# Reading substitutions in a minibinder against Lon protease

The starting design is a 64-residue minibinder whose two helices lie against part of Lon protease from Pseudomonadota.

Target: MNAERSERIEIPALPLRDVVVYPHMVIPLFVGREKSIRCLEAAMDQDKKVLMVAQKDATMDEPGVNDLFSVGTVASILQMLKLPDGTVKVLVEGIQRARITTLADNGEHFSAQAEYLASTSIDEQEQEVMIRTAVNQFDGYIKLNKKIRRKS

Starting binder: DPDEAEFRALMSMKNNFAEMFFMLDELAEILSEDEFEELLDEMEEGMEELKRMMRDFLRRLRRR

In silico complex, binder last:
């Protein structure tokens, strides 16, 4: 096998409702859908890599293969914790964008054949989007922080 | 490039807060009540300051 010649990867794919994962971004996620939990477990059993891909419709509870965008971000799972209520708390770091060439549902989770997209410098427009995303995430963190204080 | 270096520093600081947020429940079990409240205060102050820095960066980026 010659790893330098492989342009294609096979990787578990995780649909995201309304969160975009960028390369080099560390993001905590709370995952409750059983199919998504199986996806994360499969990734942990392999190389801890998962393809994060947005749903075309964020309100969809059970997206099919045609309900996902065709470009996502390969991420590393840094830490995964199973909570008592059955949900999973996962910390991911975006690594590299990838184009999905084939997306299949294997009965347990989505599996993608994908090709890495060439790493390019982050232009000013992309920097703006990433900063705006981070600011919005902070607003969510601050709100949750205030809820924690009220319970103490 | 000073703009790219500033962008990377801002994102690194953002990632540190994401890691701290991920560990809040575990830290609450380790820290005393007073220590945990101080941590929450410091996090909120730090996150608000980082938000201001990020908005200032956006304003400078748009002027170019």
């Amino acid at each position: 096998m010659n790893a330098e010649r492989s342009e294609r990867i096979e990787i578990p794919a995780l649909p995201l409702r309304d969160v975009v994962v960028y390369p080099h971004m560390v993001i905590p996620l709370f995952v409750g859908r059983e199919k998504s939990i199986r996806c994360l477990e499969a990734a942990m059993d392999q190389d801890k890599k998962v393809l994060m891909v947005a749903q075309k419709d964020a309100t969809m509870d059970e997206p099919g293969v045609n309900d996902l965008f065709s470009v996502g971000t390969v991420a590393s799972i840094l830490q995964m914790l199973k909570l008592p209520d059955g949900t999973v708390k996962v910390l991911v770091e975006g690594i590299q964008r990838a184009r999905i060439t084939t997306l299949a549902d294997n009965g347990e989770h989505f599996s993608a054949q994908a090709e890495y997209l060439a790493s390019t410098s982050i232009d000013e427009q992309e920097q703006e989007v990433m900063i705006r995303t981070a600011v919005n995430q902070f607003d969510g963190y601050i709100k949750l922080n205030k809820k924690i204080r009220r319970k103490s | 490039d000073p703009d790219e270096a500033e962008f990377r520093a801002l994102m690194s600081m953002k990632n540190n807060f994401a890691e701290m947020f991920f560990m809040l429940d575990e830290l609450a079990e380790i820290l005393s009540e007073d220590e945990f409240e101080e941590l929450l205060d410091e996090m909120e102050e730090g996150m608000e300051e980082l938000k201001r820095m990020m908005r200032d960066f956006l304003r400078r980026l748009r002027r170019r």

Binder helix 1 touches both the target's strands, around Val26 and Lys89, and its helical surface. Helix 2 follows that surface from target Arg149 past Phe138 and Ile131 to Glu124. The structures and binding effects described here are computed predictions, not measurements. Each round changes the template, meaning the best binder so far, and is judged against it.

## Round 1: Glu26→Asp, Asp41→Tyr, Lys51→Tyr

What is the verdict on these substitutions?

Result: Predicted to be detrimental. In the template, these binder residues form salt bridges with target Lys89, Arg149 and Asp139, respectively. Shortening one and neutralizing the others may disrupt that pairing, but the variant cannot be placed reliably, so its contacts are unknown. The template stays.

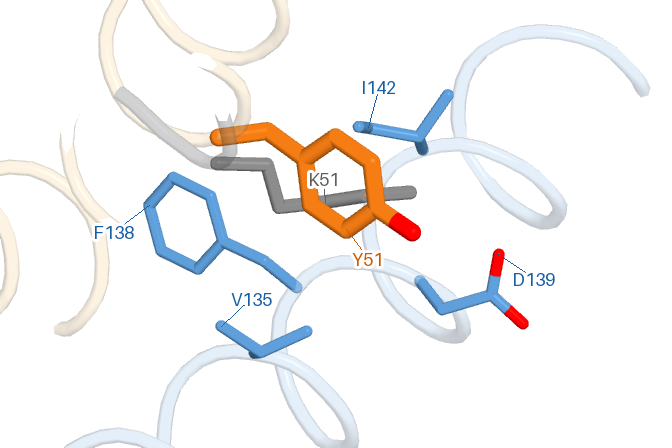
Lys51→Tyr near target Val135, Phe138 and Asp139, with the old side chain gray, the new one orange and the target's residues blue. These views use one predicted model apiece and draw its polar contacts as dashes; the text follows the consensus of the predictions, so the two can differ.

## Round 2: Lys14→Phe, Glu48→Arg

Is this pair harmful or helpful to the complex?

Result: Helpful, by prediction. Binder Phe14 gives up lysine's hydrogen bonds to target Gln137 and the Val26 backbone, but nestles among Met25, Ile27, Ala134, Gln137 and Phe138. Binder Arg48 still touches target Ile142 and brings a like charge near Lys146. A ring filling a largely hydrophobic site is the likelier benefit, though neither change is tested alone. Both enter the template.

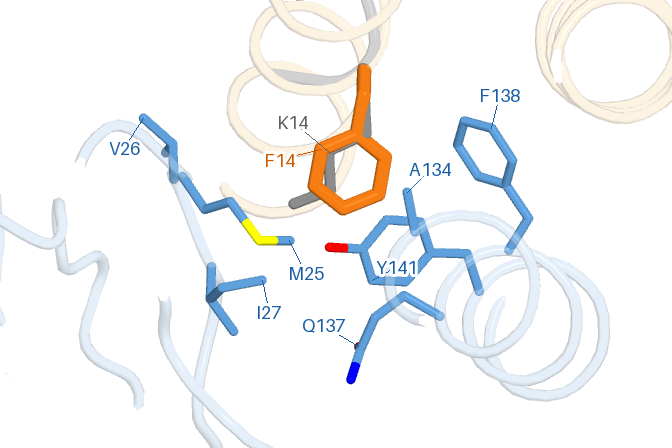
Lys14→Phe among target Met25, Ile27, Ala134, Gln137 and Phe138.

## Round 3: Met47→Pro

Is the interaction likely to be reinforced by Met47→Pro?

Result: No, it is likely left as is. In helix 2, proline keeps methionine's contact with target Phe138 but no longer reaches Tyr141. Proline also tends to strain helices, so the contacts do not explain this tolerance. The template keeps Met47.

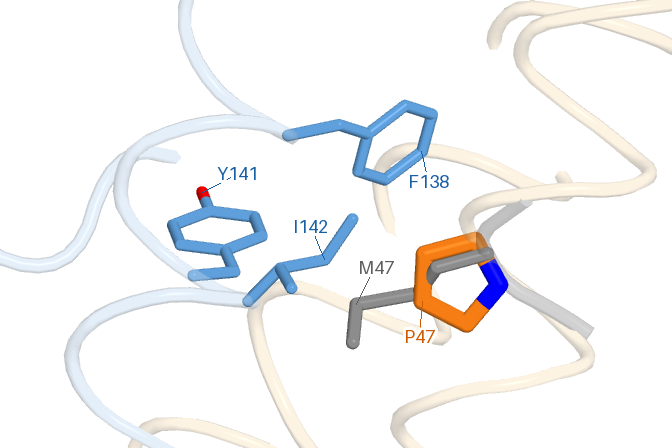
Met47→Pro beside target Phe138, Tyr141 and Ile142.

## Round 4: Phe14→Trp, Leu24→Ser

What is the verdict here?

Result: Detrimental in the model. Binder Trp14 reaches target Tyr141 and hydrogen-bonds to the Val26 backbone, but loses Ile27. Binder Ser24 gives up leucine's contact with target Ile148, and the salt bridge from binder Glu26 to target Lys89 disappears. An oversized ring or the lost leucine could be responsible. Neither change is kept.

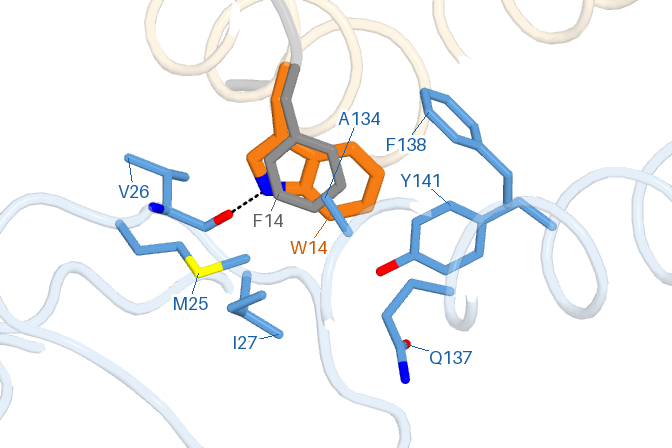
Phe14→Trp with target Met25, Val26, Ile27, Phe138 and Tyr141.

## Round 5: Phe57→Trp

Does Phe57→Trp harm or help the complex?

Result: It is predicted to help. Late in helix 2, phenylalanine touches only target Ile131, whereas tryptophan also covers Gln127. The broader ring probably buries more surface, outweighing the lost salt bridge between binder Arg62 and target Glu128. Trp57 joins the template.

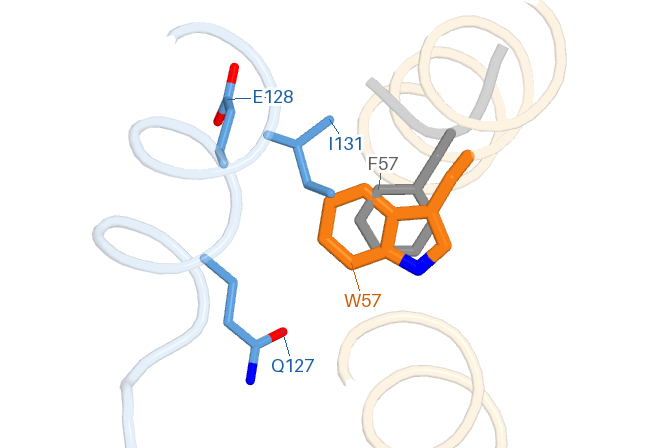
Phe57→Trp beside target Gln127, Glu128 and Ile131.

## Round 6: Phe14→Leu, Glu37→Ala

Is this pair likely to reinforce the interaction?

Result: No, it is expected to undermine it severely. Binder Leu14 holds target Ala134 and Phe138 and picks up Ile131, but loses Met25, Ile27 and Gln137. Binder Ala37 removes only a glancing contact with target Arg149 and Ser152. Leucine may be too small to span the strand and helix, although its effect is not isolated. The template stands.

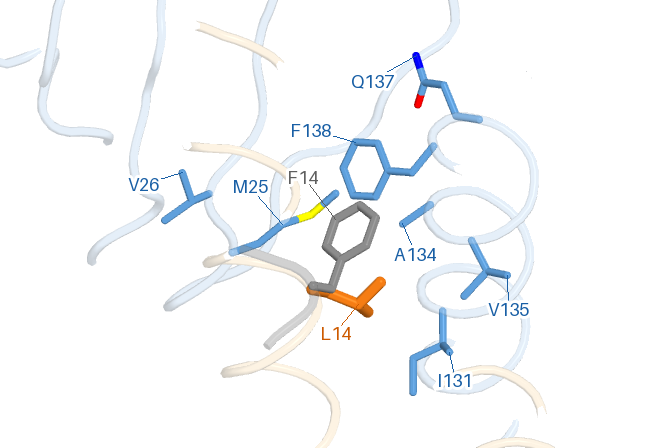
Phe14→Leu with target Met25, Ile131, Ala134 and Phe138.

## Round 7: Phe21→Val, Leu40→Tyr

What is the verdict on this pair?

Result: Predicted to be beneficial. Binder Val21 retains target Tyr141 but lets go of Leu144, while binder Phe14 now reaches Tyr141. At binder position 40, leucine meets target Arg149; tyrosine also lies against Asn145 and Lys146, hydrogen-bonding to the latter's backbone. Either that reach or the room freed by valine could help. Both are carried forward.

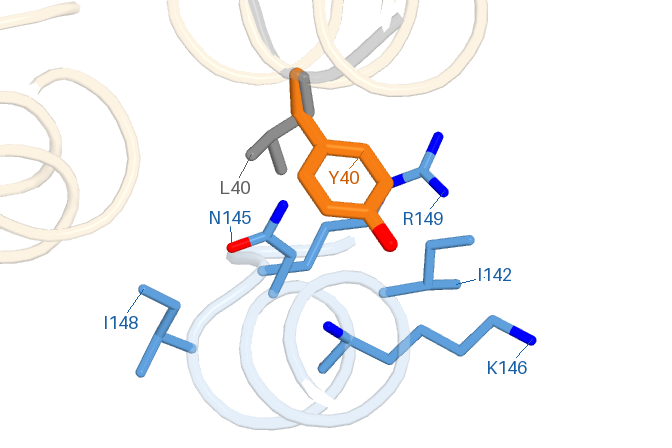
Leu40→Tyr near target Asn145, Lys146 and Arg149.

## Round 8: Asp3→Leu, Glu37→Phe, Tyr40→Leu

Are these substitutions harmful or helpful?

Result: Helpful, according to the prediction. Binder Phe37 trades a salt bridge with target Arg149 for close contact with Arg149 and Ser152. The restored Leu40 settles against target Ile148, giving up tyrosine's contacts, which evidently are not essential. Binder position 3 has no lasting target contact before or after. The credit cannot be divided, and all three enter the template.

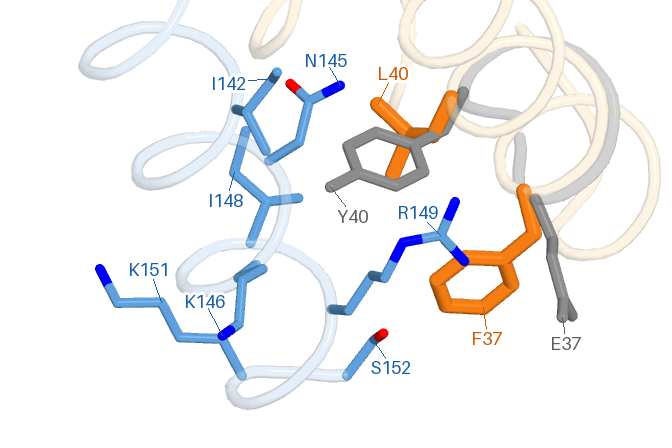
Tyr40→Leu and Glu37→Phe near target Ile148, Arg149 and Ser152.

## Round 9: Phe17→Tyr, Leu27→Tyr, Leu58→Glu

Are these changes likely to reinforce the interaction?

Result: No, they are likely to undermine it badly. The binder shifts, and its Tyr17 lacks phenylalanine's contact with target Phe138. Binder Glu58 loses leucine's hold on target Ile131 and forms a salt bridge with Arg132, close to the like-charged Glu128. Binder position 27 makes no stable target contact either way, so any effect there is presumably indirect. None is kept.

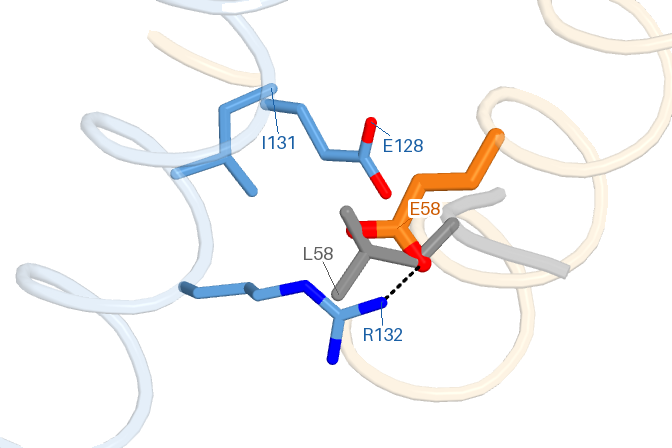
Leu58→Glu among target Glu128, Ile131 and Arg132.

## Round 10: Asp1→Ser, Phe14→Arg, Glu19→Val, Leu58→Val

What is the verdict on this set?

Result: Strongly detrimental in the model. Binder Arg14 recovers the hydrogen bonds lysine made but loses target Ile27, and binder Val58 no longer reaches target Arg132. Binder position 1 still has no steady contact, and position 19 still only brushes target Val26 and Leu91. A charge in the hydrophobic site is a plausible, unproven cause. The template is unchanged.

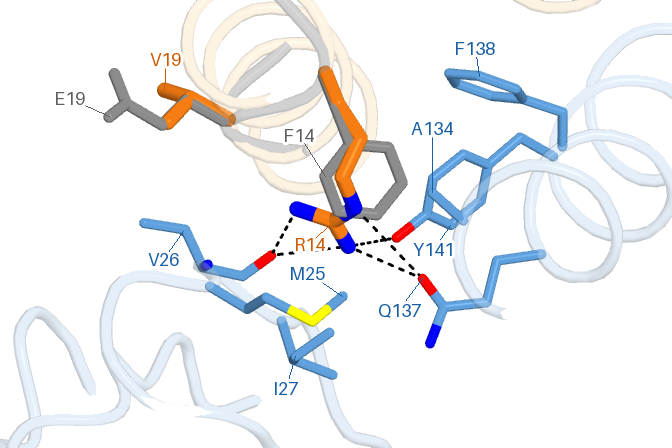
Phe14→Arg and Glu19→Val, with target Met25, Val26, Ile27, Gln137 and Phe138.

## Round 11: Phe37→Glu

Is Phe37→Glu harmful or helpful?

Result: Neither; the prediction is roughly neutral. Glutamate swaps the ring's contacts with target Arg149 and Ser152 for a salt bridge with Arg149. Arginine can partner either a ring or an acid, which suggests that Phe37 alone does not explain the gain in round 8. The template keeps Phe37.

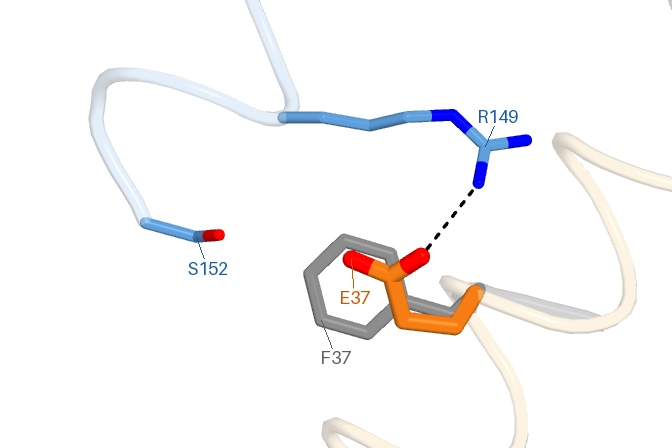
Phe37→Glu beside target Arg149 and Ser152.

## Round 12: Arg55→Ile, Trp57→Gln

Is the interaction likely to be reinforced by this pair?

Result: No, it is likely undermined. Binder Gln57 keeps target Ile131 but uncovers Gln127 and Glu128, while Ile55 loses arginine's faint contact with target Val135. Binder Leu10 and Met11 also part from target Ile131. Together with round 5, this points to the value of a broad ring at position 57. The template stays.

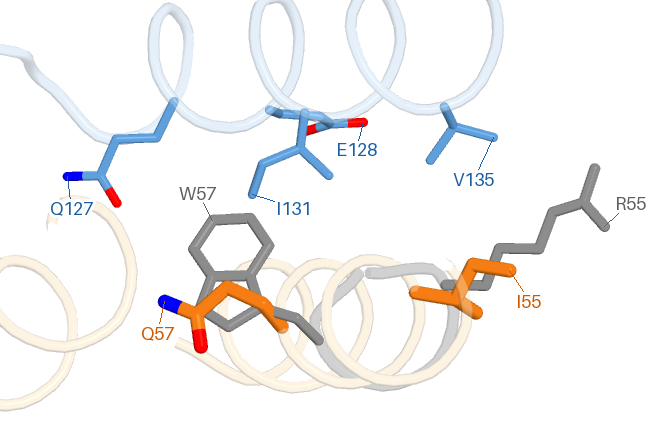
Trp57→Gln and Arg55→Ile near target Gln127, Glu128, Ile131 and Val135.

## Round 13: Phe17→Tyr, Glu19→Val, Glu29→Arg, Leu58→Glu

What is the verdict on this combination?

Result: Predicted to be beneficial. Binder Tyr17 preserves the contact with target Phe138. Binder Glu58 forms a salt bridge with target Arg132 and, like leucine, lies against Ile131 and Glu128, despite sharing the latter's charge. Binder Val19 still only grazes the target, and position 29 remains without stable contact. All four enter the template.

Tyr17 and Glu58 also appear in round 9, with the opposite outcome. Either Leu27→Tyr does the damage there, or Val19 and Arg29 compensate here.

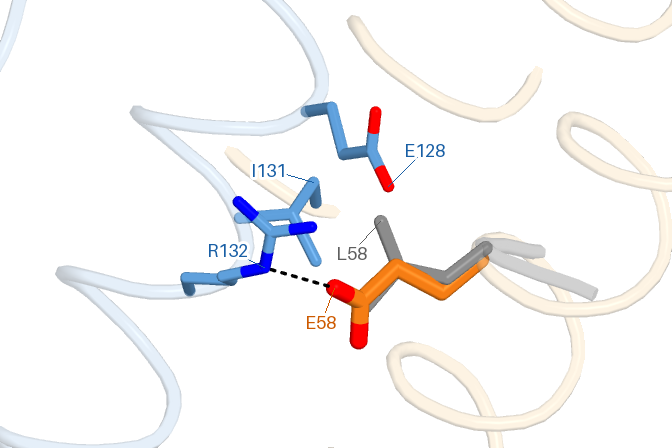
Leu58→Glu with target Glu128, Ile131 and Arg132.

## Round 14: Phe22→Lys, Leu40→Arg

Do these substitutions harm or help the complex?

Result: They are predicted to harm it greatly. Binder Phe22 rests against target Pro28, Gln79, Lys89, Val90 and Leu91. Lysine abandons that patch for a salt bridge with target Asp18, and the binder shifts. Binder Arg40 trades leucine's nonpolar contact with target Ile148 for a hydrogen bond to its backbone and a contact with Asn145. Losing the aromatic anchor probably matters most, though it is not tested alone. Neither is kept.

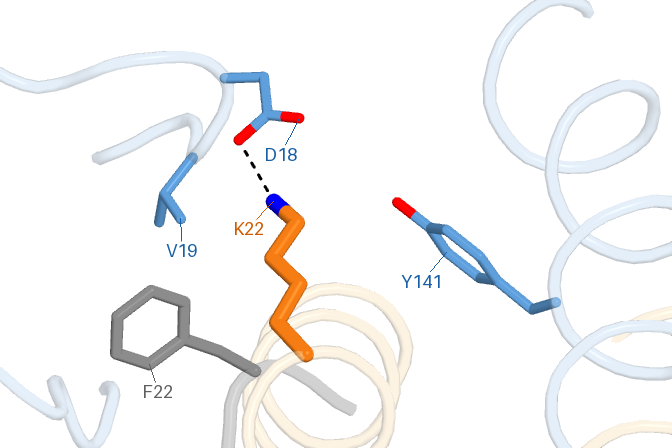
Phe22→Lys near target Asp18, Val19 and Tyr141, with the old binder laid onto the new pose.

## Round 15: Phe7→Ser, Phe36→Val

Is this pair likely to reinforce the interaction?

Result: No, it is expected to weaken it sharply. Binder Phe7 covers target Gln127, Met130 and Ile131, whereas serine merely skims Gln127. Binder Val36 meets target Arg149 in place of Ile148, and the binder moves. Shrinking rings at opposite ends of the interface plausibly loosens its seating. The template stands.

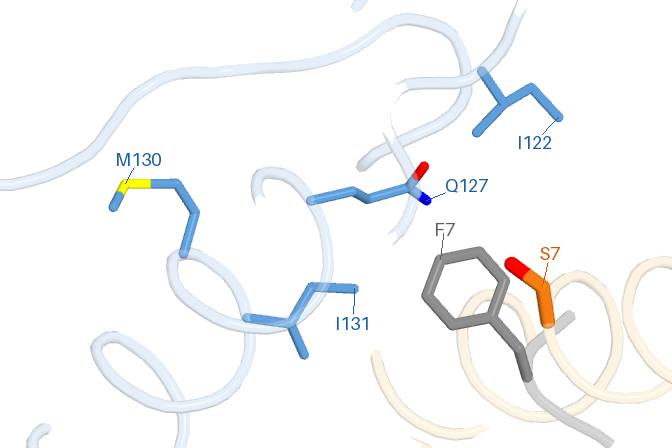
Phe7→Ser near target Gln127, Met130 and Ile131.

## Round 16: Phe7→Leu, Glu33→Val

What is the verdict on these changes?

Result: Strongly detrimental, by prediction. Binder Leu7 keeps target Gln127 and Ile131 but misses Met130, and binder Leu10 loses Ile131. Binder Val33 drops a marginal contact with target Ser152. As with serine, position 7 may need the ring's reach, although the accompanying change leaves some doubt. Neither is kept.

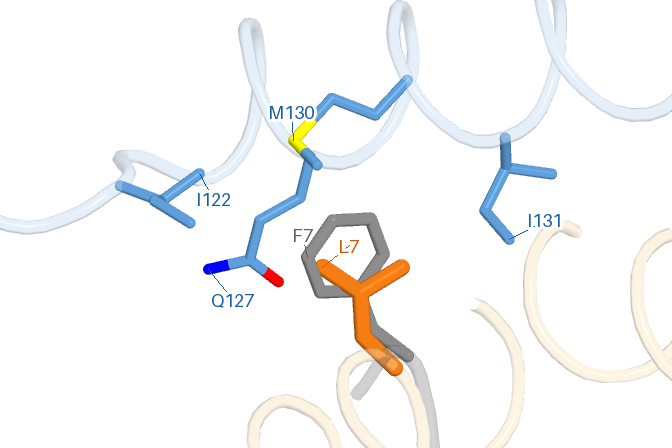
Phe7→Leu near target Gln127, Met130 and Ile131.

## The final design

The best design is the template from round 13, predicted to be far better than the start and to have a confidently modelled interface. It carries Asp3→Leu, Lys14→Phe, Phe17→Tyr, Glu19→Val, Phe21→Val, Glu29→Arg, Glu37→Phe, Glu48→Arg, Phe57→Trp and Leu58→Glu.

Final binder: DPLEAEFRALMSMFNNYAVMVFMLDELARILSEDEFFELLDEMEEGMRELKRMMRDWERRLRRR

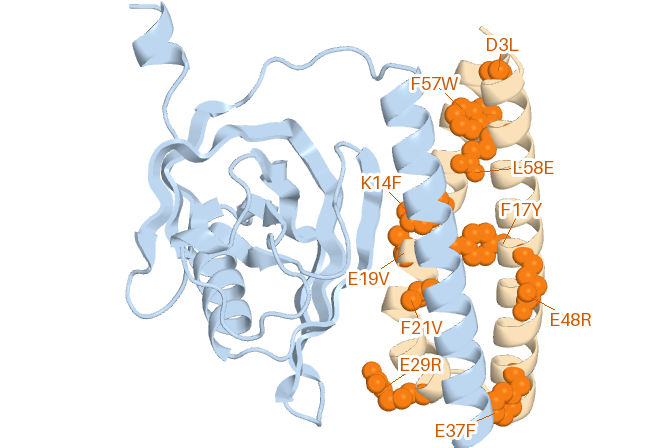
The final complex, with the target pale blue, the binder pale orange and side chains that differ from the start as orange spheres.

## What this target wants

The predictions favor aromatic anchors on the binder: Phe7 against target Met130 and Ile131, Phe14 between Ile27 and Phe138, Phe22 on the strands around Leu91, and Trp57 over Gln127 and Ile131. Only the gain from Trp57 is isolated; the others are inferred from combined substitutions.

Around these anchors, the favored design covers target Phe138 with binder Tyr17, Met47 and Met54, and Ile148 with Phe36 and Leu40. It pairs binder Glu26, Asp41, Lys51 and Glu58 with target Lys89, Arg149, Asp139 and Arg132, respectively. Binder position 37 accepts either a ring or an acid.

The predictions argue against shrinking these anchors, placing a charge at binder position 14 or 22, or changing several salt-bridging residues at once. Extra bulk is not automatically useful either: at position 14, the designs with phenylalanine, the only residue tried there that reaches target Ile27, fare best.